Engineer: Which surface does this minibinder cover on its target, the bacterial ribonuclease VapC?

Target sequence: MKYLLDTNIVAYIIKKRPLEVLHKLQSLDWTEIAISSIVVAELWYGVEKSQLKEQNKTALEAFLRPFTVLDFDTQAAEAYASIRADLESKGKIIGANDLLISAHALSHGLILVTNNTKEFDRVGGLQIENWITNE

Starting binder: RILASFYFDLYLIYARAGDAPLAYASYQLYRIFDRASRGADISEEEKAEMDRLYAALGLDDFGR

The predicted pose of the binder on its target:
């Protein structure tokens, strides 16, 4: 297991934008990819707001089935506390869910996959990849 | 493999539910991504067909 996907990357894969990440996805097996329970919460929230709720629920359930969903555990909580304190001491702020996702990736030594590199670059020690080709 | 597997799972779900239009759309997307996973290029005709298939599945509404 090597990668943790953020919410936007999952949305790209499920929506009609999978061609933008296709090359990377073709080289990987689902056992290399984890999804945070925090991201799962954000994805289900998107389904609840959707106008085609039943079809999007089916799609999300089918998508998540083969992946490992990592629960936000005590190791992630310890990383979260450390990262939050460090960012606050430097006067830097990132979104609350993004902070939780960053801590989750760090606690498992996973590479965070995101297209929002500017926000996540503020987290020290976090390895980031952007799979969206410019691209 | 990931994209092909996703659409094949959708195909099985919709086929078991008896939803022929959604099962057909899922299966066609599976075929396109299975060929791509074997090294085939996705043609412009296939890209246009994918847009229609995504719309049929409601996937362009995901997360709204």
């Amino acid at each position: 297991m090597k990668y943790l996907l953020d919410t936007n990357i999952v949305a790209y894969i499920i929506k009609k934008r999978p061609l933008e990440v296709l090359h990377k996805l073709q080289s990987l097996d689902w056992t290399e990819i984890a999804i945070s329970s925090i991201v799962v919460a954000e994805l289900w929230y998107g389904v609840e707001k959707s106008q085609l709720k039943e079809q999007n629920k089916t799609a999300l359930e089918a998508f998540l089935r083969p992946f490992t969903v990592l629960d936000f555990d005590t190791q992630a909580a310890e990383a979260y506390a450390s990262i939050r304190a460090d960012l606050e001491s430097k006067g830097k702020i990132i979104g609350a869910n993004d902070l939780l996702i960053s801590a989750h990736a760090l606690s498992h030594g996973l590479i965070l996959v995101t297209n929002n590199t500017k926000e996540f670059d503020r987290v020290g020690g976090l390895q980031i990849e952007n799979w969206i080709t410019n691209e | 493999r990931i994209l092909a597997s996703f659409y094949f799972d959708l195909y099985l779900i919709y086929a078991r539910a008896g939803d022929a239009p959604l099962a057909y759309a899922s299966y066609q997307l599976y075929r396109i991504f299975d060929r791509a996973s074997r090294g085939a290029d996705i043609s412009e005709e296939e890209k246009a067909e994918m847009d229609r298939l995504y719309a049929a599945l409601g996937l362009d509404d995901f997360g709204r």

Analyst: A largely helical face, with hydrophobic patches bordered by polar and basic residues. The binder's first helix lies across target Trp30 and the stretch from Thr58 to Phe67. Its third helix sits by target Lys16, and its tail loop reaches target Ile14, Val47 and Asn56. The structures and the changes in binding are all computed, with no confirmation by measurement.

Engineer: Is predicted binding preserved, improved or reduced following I2T+K47D+L59F in the binder?

Analyst: Reduced. In the starting design, Ile2 rests against target Asp29, Trp30 and Phe67, Lys47 meets target Leu19, and Leu59 makes only light contact. Threonine may be too small and polar for that aromatic patch, but the variant cannot be placed reliably, so the cause is uncertain.

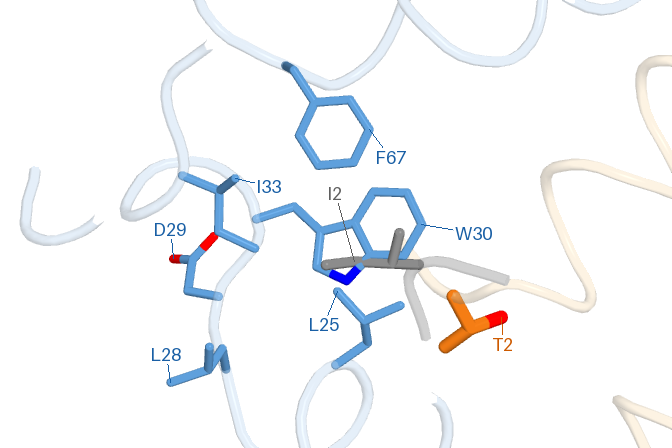
I2T near target Trp30 and Phe67, with the old side chain gray, the new one orange and target residues blue. Only one of the repeated predictions is pictured each time, with dashes for its possible hydrogen bonds; the discussion ignores those that don't recur across predictions.

Engineer: Would dropping K47W+D61Q+G63H from the panel mean missing a better binder?

Analyst: No, predicted binding declines. Binder Asp61 starts with hydrogen bonds to target Ser50 and the backbone of Gln51 and Leu52. Larger residues at 61 and 63 might disturb that arrangement, and tryptophan adds bulk by target Leu19, but there is no dependable model of the new contacts.

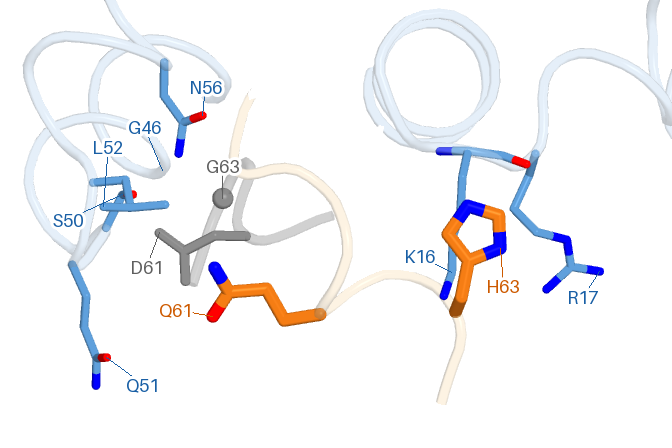
D61Q+G63H laid onto the earlier pose, near target Ser50, Gln51, Leu52 and Asn56.

Engineer: Does D9N+G63L leave predicted affinity intact?

Analyst: It actually increases in the prediction, making this the running best. Where the binder's glycine only grazed the surface, Leu63 packs against target Gly46, Val47 and Asn56, with a backbone hydrogen bond to Asn56. Binder Asn9 bonds to the backbone of target Ala62, using an amide donor that aspartate lacks. Either mutation could account for the gain.

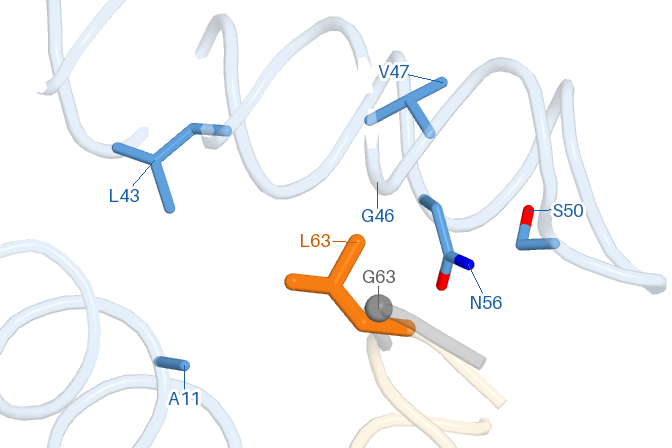
G63L beside target Gly46, Val47 and Asn56.

Engineer: So if I add I13V+Y54E to that, does binding go down?

Analyst: Yes, it is predicted to drop. The shorter Val13 keeps target Thr58 but loses Ala62. Binder Tyr54 lay against target Arg17, whereas glutamate only brushes Ile14 and Lys16, forming no salt bridge. Binder Asp60 also loses its salt bridge to target Arg17.

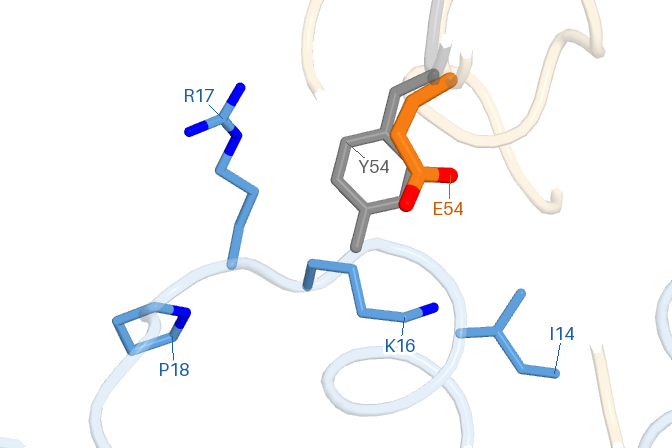
Y54E near target Ile14, Lys16 and Arg17.

Engineer: Is binding preserved, improved or reduced with I13L+G58Q+D60Y+D61N?

Analyst: Greatly reduced, by prediction. The variant removes two negative charges from the tail, including the partner of target Arg17, and reshapes the side chain on target Thr58 and Ala62. The lost charge pair may matter, though no reliable complex emerges to show it.

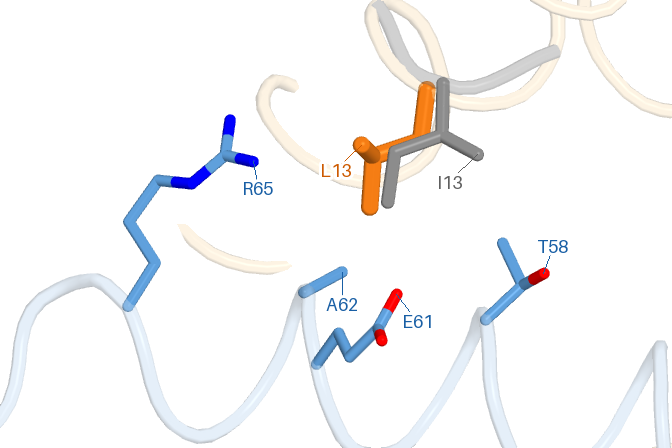
I13L beside target Thr58 and Ala62.

Engineer: Suppose I leave out Y7M+A17Q+F33Y. Do I miss a better binder?

Analyst: Yes, keep it; it is predicted to bind far better and becomes the running best. The contacts do little to explain this. Met7 has no steady partner, Gln17 skims target Thr58, and Tyr33 touches target Leu22 less than phenylalanine did. Elsewhere, binder Tyr54 gains packing against target Lys16.

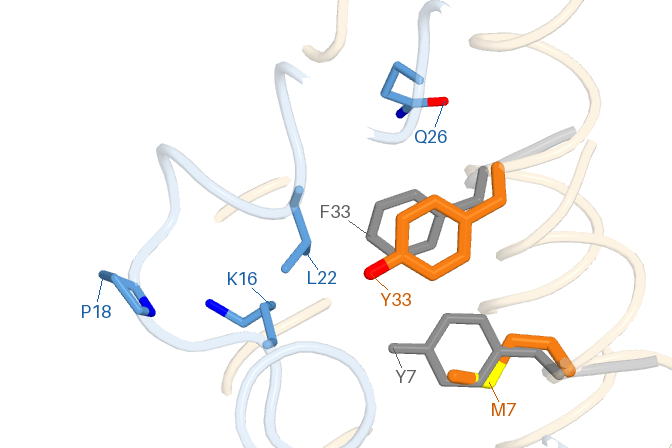
F33Y+Y7M with target Lys16, Pro18, Leu22 and Gln26.

Engineer: Is affinity unchanged by R1N+S5M+L22R+K47E?

Analyst: No, predicted affinity rises, and this is the new running best. Binder position 1 gives up target Trp30, but Met5 covers both Trp30 and Pro66, nonpolar rings that suit methionine better than serine. Glu47 forms a salt bridge with target Lys16, where lysine had no steady contact, while Arg22 only grazes target Gln55. Their contributions cannot be separated.

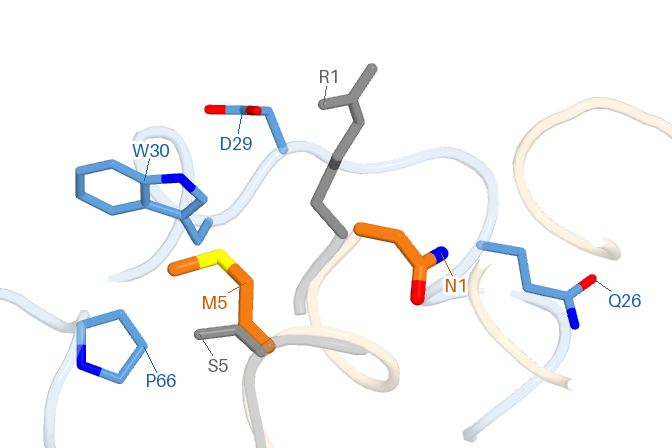
S5M+R1N near target Trp30 and Pro66.

Engineer: If I introduce L57Y+D61F+F62Y, does binding go down?

Analyst: Yes, sharply in the prediction. Binder Phe62 sat in a largely hydrophobic site including target Ala11, Ile14, Ala59 and Leu60. Now the binder shifts, Phe61 takes over part of that site, and Tyr62 hardly meets the target. The salt bridge from binder Glu47 disappears, and position 57 stays peripheral.

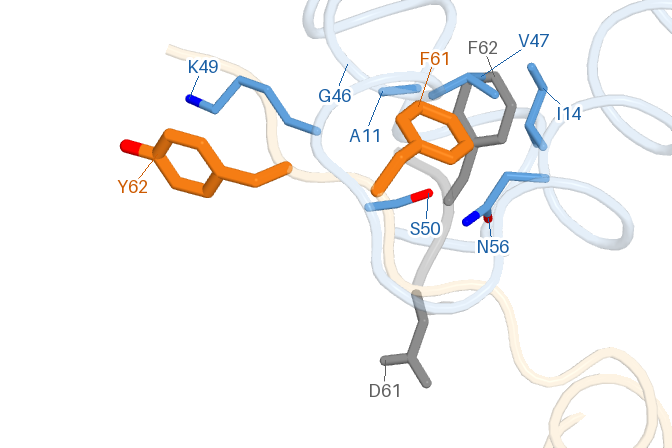
F62Y+D61F near target Ile14, Val47 and Asn56, with the old binder laid onto the new pose.

Engineer: Does M5F+N9D+Y33F+L63G preserve, improve or reduce binding?

Analyst: It greatly reduces predicted binding. Gly63 loses the packing against target Gly46 and Val47, and Asp9 trades its hydrogen bond to target Ala62 for a salt bridge with Arg65. Phe5 keeps methionine's partners, and Phe33 meets target Arg17. Undoing three mutations from earlier gains probably outweighs the new contacts.

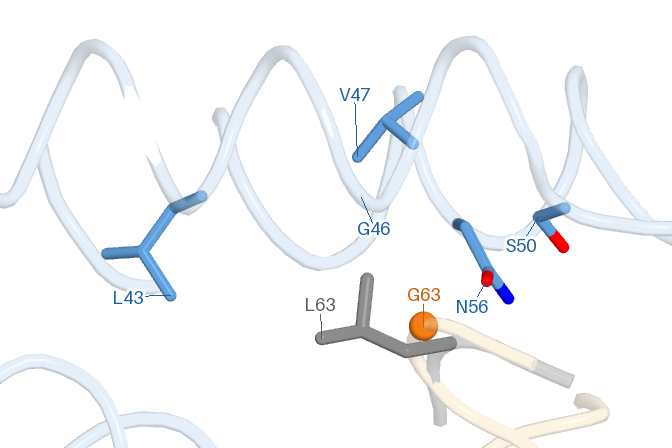
L63G beside target Gly46, Val47 and Asn56.

Engineer: Would omitting M5Y+G58L+L63S cost me a better binder?

Analyst: No, drop it; modelled binding falls steeply. The binder shifts, Tyr5 loses target Trp30, and Leu58 lacks glycine's backbone hydrogen bond to target Gln55. Ser63 leaves target Gly46 and Val47, suggesting that serine, like glycine, offers too little nonpolar surface there.

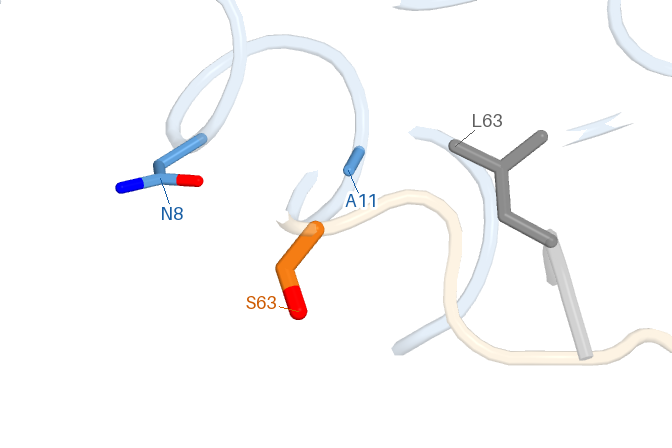
L63S near target Asn8 and Ala11, with the old binder laid onto the new pose.

Engineer: Does I2F+D60G+F62I+R64M leave affinity intact?

Analyst: No, predicted affinity drops a long way. Ile62 is hydrophobic but misses target Ala11, Ala59 and Leu60, which the ring reached. Met64 loses the backbone hydrogen bonds to target Gln51, Leu52 and Asn56. Phe2 still covers the target's aromatic patch and position 60 remains marginal, so I suspect the end of the tail.

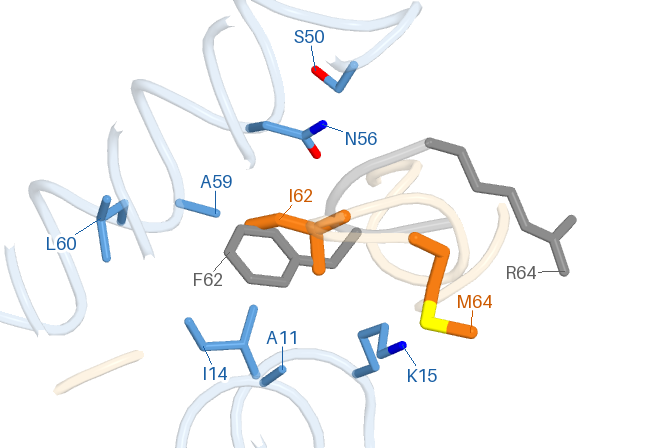
F62I+R64M with target Ala11, Ile14, Asn56 and Leu60.

Engineer: So with L10F+I13V+R64A, does binding go down?

Analyst: Yes, a large drop is predicted. Phe10 adds contact with target Ala59, but Val13 again loses target Ala62, and Ala64 keeps only the backbone bond to target Gln51. Binder Arg64 bonds through its main chain, so its side chain may help indirectly by positioning the tail.

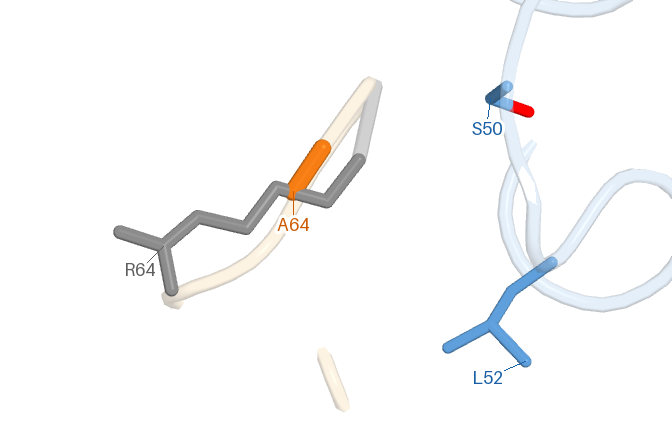
R64A beside target Ser50 and Leu52.

Engineer: Is binding preserved, improved or reduced after F6Y+N9Q+E47R+R64F?

Analyst: Reduced, in the prediction. Tyr6 gains a hydrogen bond to the backbone of target Ile14, but the longer Gln9 loses the one to target Ala62. Arg47 cannot pair with the similarly charged target Lys16, and Phe64 gives up the backbone bonds at the tail's tip.

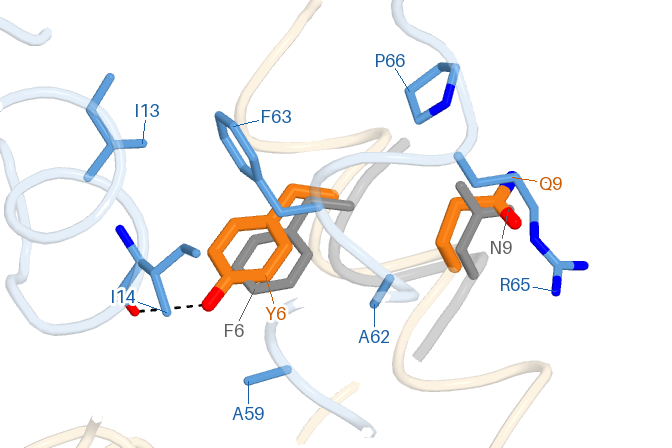
F6Y+N9Q near target Ile14, Ala62, Phe63 and Arg65.

Engineer: If I skip I2E+L10K+Y54F+R64H, am I missing a better binder?

Analyst: No, it is expected to bind far worse. It puts charges where binder Ile2 met target Trp30 and Phe67, and where binder Leu10 met target Thr58 and Ala62. Burying unpaired charges is costly, but without a trustworthy pose I cannot rule out the mutations at 54 and 64.

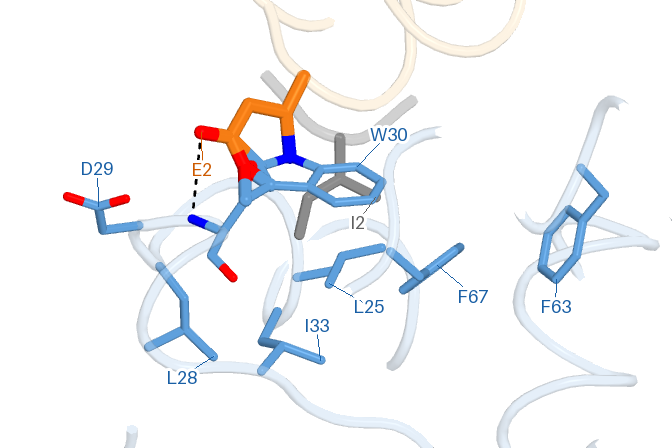
I2E among target Leu28, Asp29, Trp30 and Phe67.

Engineer: Does I2L+G58Q leave affinity intact?

Analyst: Yes, predicted affinity is about the same, so the running best stands. Leu2 retains target Trp30 and Phe67, exchanging Leu28 and Asp29 for Leu25. Gln58 still hydrogen-bonds to target Gln55 and adds packing there and on Leu52. Both seem to preserve the roles of the residues they replace.

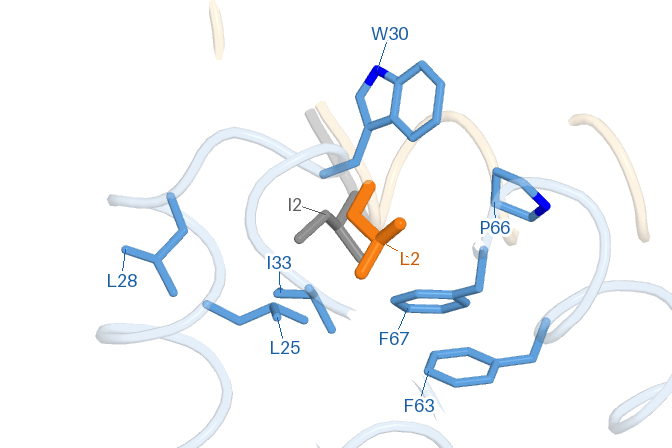
I2L beside target Leu25, Trp30 and Phe67.

Engineer: And if I introduce F6V+L10T+D60L+L63S, does binding fall?

Analyst: Yes, predicted binding falls heavily. Binder Phe6 spanned target Ile14, Ala59, Ala62 and Phe63, while Asp60 made little contact. Shrinking Phe6 and making Leu10 and Leu63 polar plausibly strips packing from both helix and tail, although the variant's placement is too uncertain to tell.

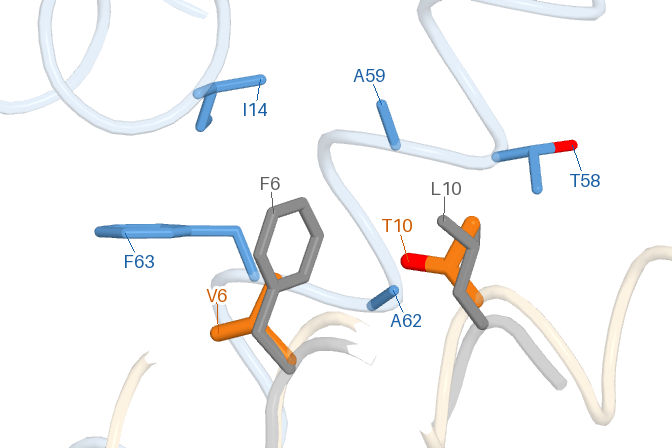
F6V+L10T with target Ile14, Thr58, Ala62 and Phe63.

Engineer: Does N9T+R16N+R64V preserve, improve or reduce binding?

Analyst: It reduces computed binding. Thr9 still rests on target Ala62 and Arg65 but lacks asparagine's hydrogen bond, perhaps for want of reach. Val64 loses steady contact with the target, and binder position 16 has none before or after.

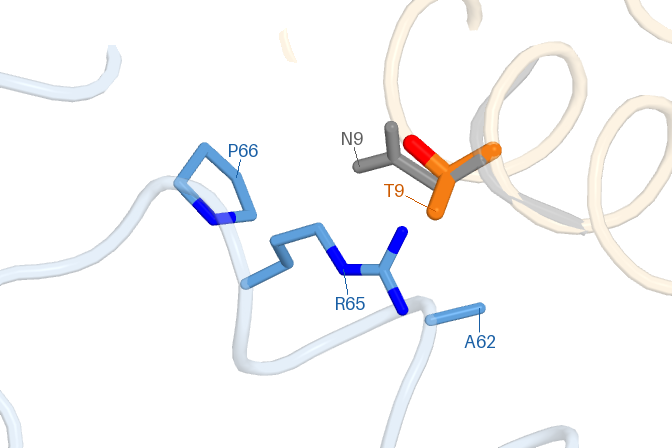
N9T near target Ala62, Arg65 and Pro66.

Engineer: Would taking Y14W+F62Q+R64E off the panel lose a better binder?

Analyst: No, predicted binding declines greatly. Polar Gln62 only brushes target Lys15, giving up phenylalanine's hydrophobic contacts, and Glu64 loses the backbone hydrogen bonds. Trp14 keeps target Thr58 and adds Gln55, apparently too little to compensate.

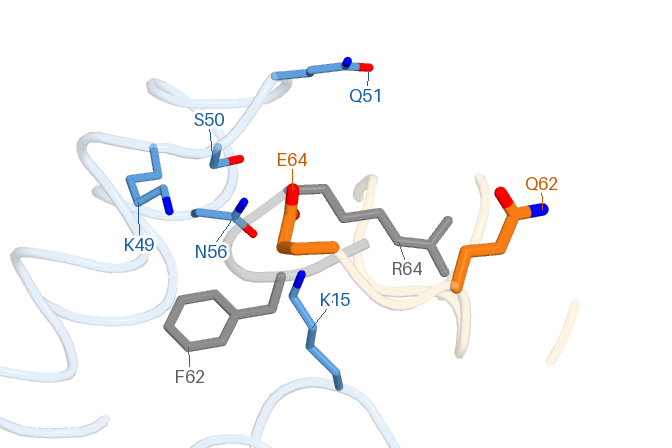
F62Q+R64E near target Lys15, Gln51 and Asn56, with the old binder laid onto the new pose.

Engineer: Is affinity intact with I2L+L10M+F62S?

Analyst: No, it is predicted to be far lower. Ser62 retains none of phenylalanine's packing. Met10 keeps target Thr58 and Ala62, and Leu2, though it loses target Trp30 here, was tolerated alongside G58Q. That makes F62S the likeliest cause without isolating it.

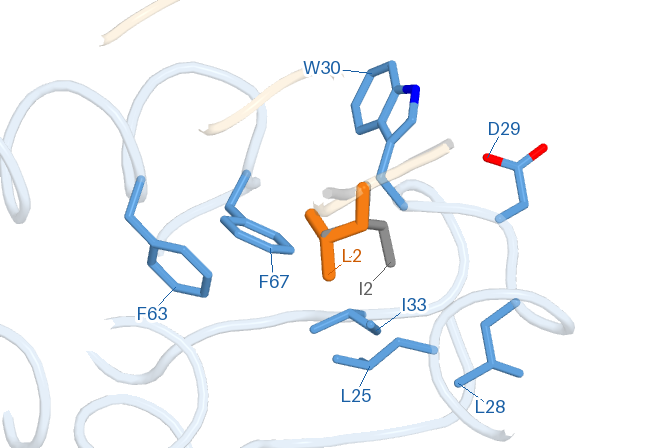
I2L near target Leu25, Trp30 and Phe67.

Engineer: Which design comes out best overall?

Analyst: The one carrying D9N+G63L, Y7M+A17Q+F33Y and R1N+S5M+L22R+K47E. It is predicted to bind far better than the start, with a confidently modelled interface.

Final binder: NILAMFMFNLYLIYARQGDAPRAYASYQLYRIYDRASRGADISEEEEAEMDRLYAALGLDDFLR

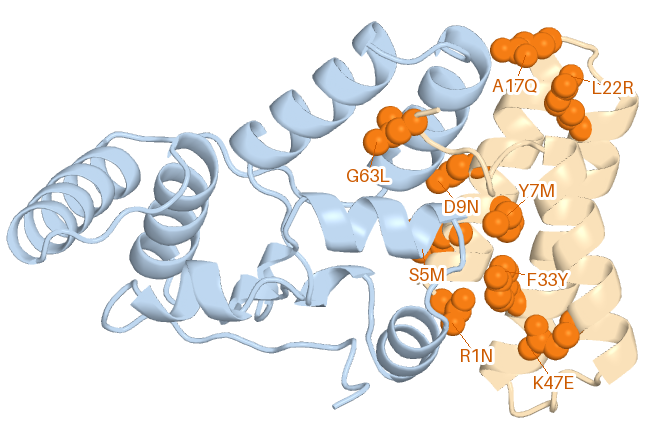
The final complex, with the target pale blue, the binder pale orange and side chains that differ from the start as orange spheres.

Engineer: What does this target want from a binder?

Analyst: Since the mutations came in groups, each preference is an inference. Along the binder's first helix, the predictions favor a hydrophobic face: isoleucine or leucine at 2 and methionine at 5 around target Trp30, then Phe6, Leu10 and Ile13 along target Thr58 to Phe63. Asparagine at 9 supplies a bond to the target backbone that aspartate, glutamine and threonine miss.

In the third helix, they favor acidic Glu47 and Asp51 facing the target's basic Lys16 and Arg17, with binder Tyr54 packed alongside. In the tail, they favor Phe62 in the hydrophobic site around target Ile14, Leu63 against target Gly46 and Val47, and Arg64 with its backbone bonded to target Gln51, Leu52 and Asn56.

They disfavor small, polar or charged replacements at the hydrophobic positions, and a positive charge at binder position 47. Above all, they argue against disturbing the last three residues: every variant that replaces binder Phe62, Leu63 or Arg64 is predicted to bind worse.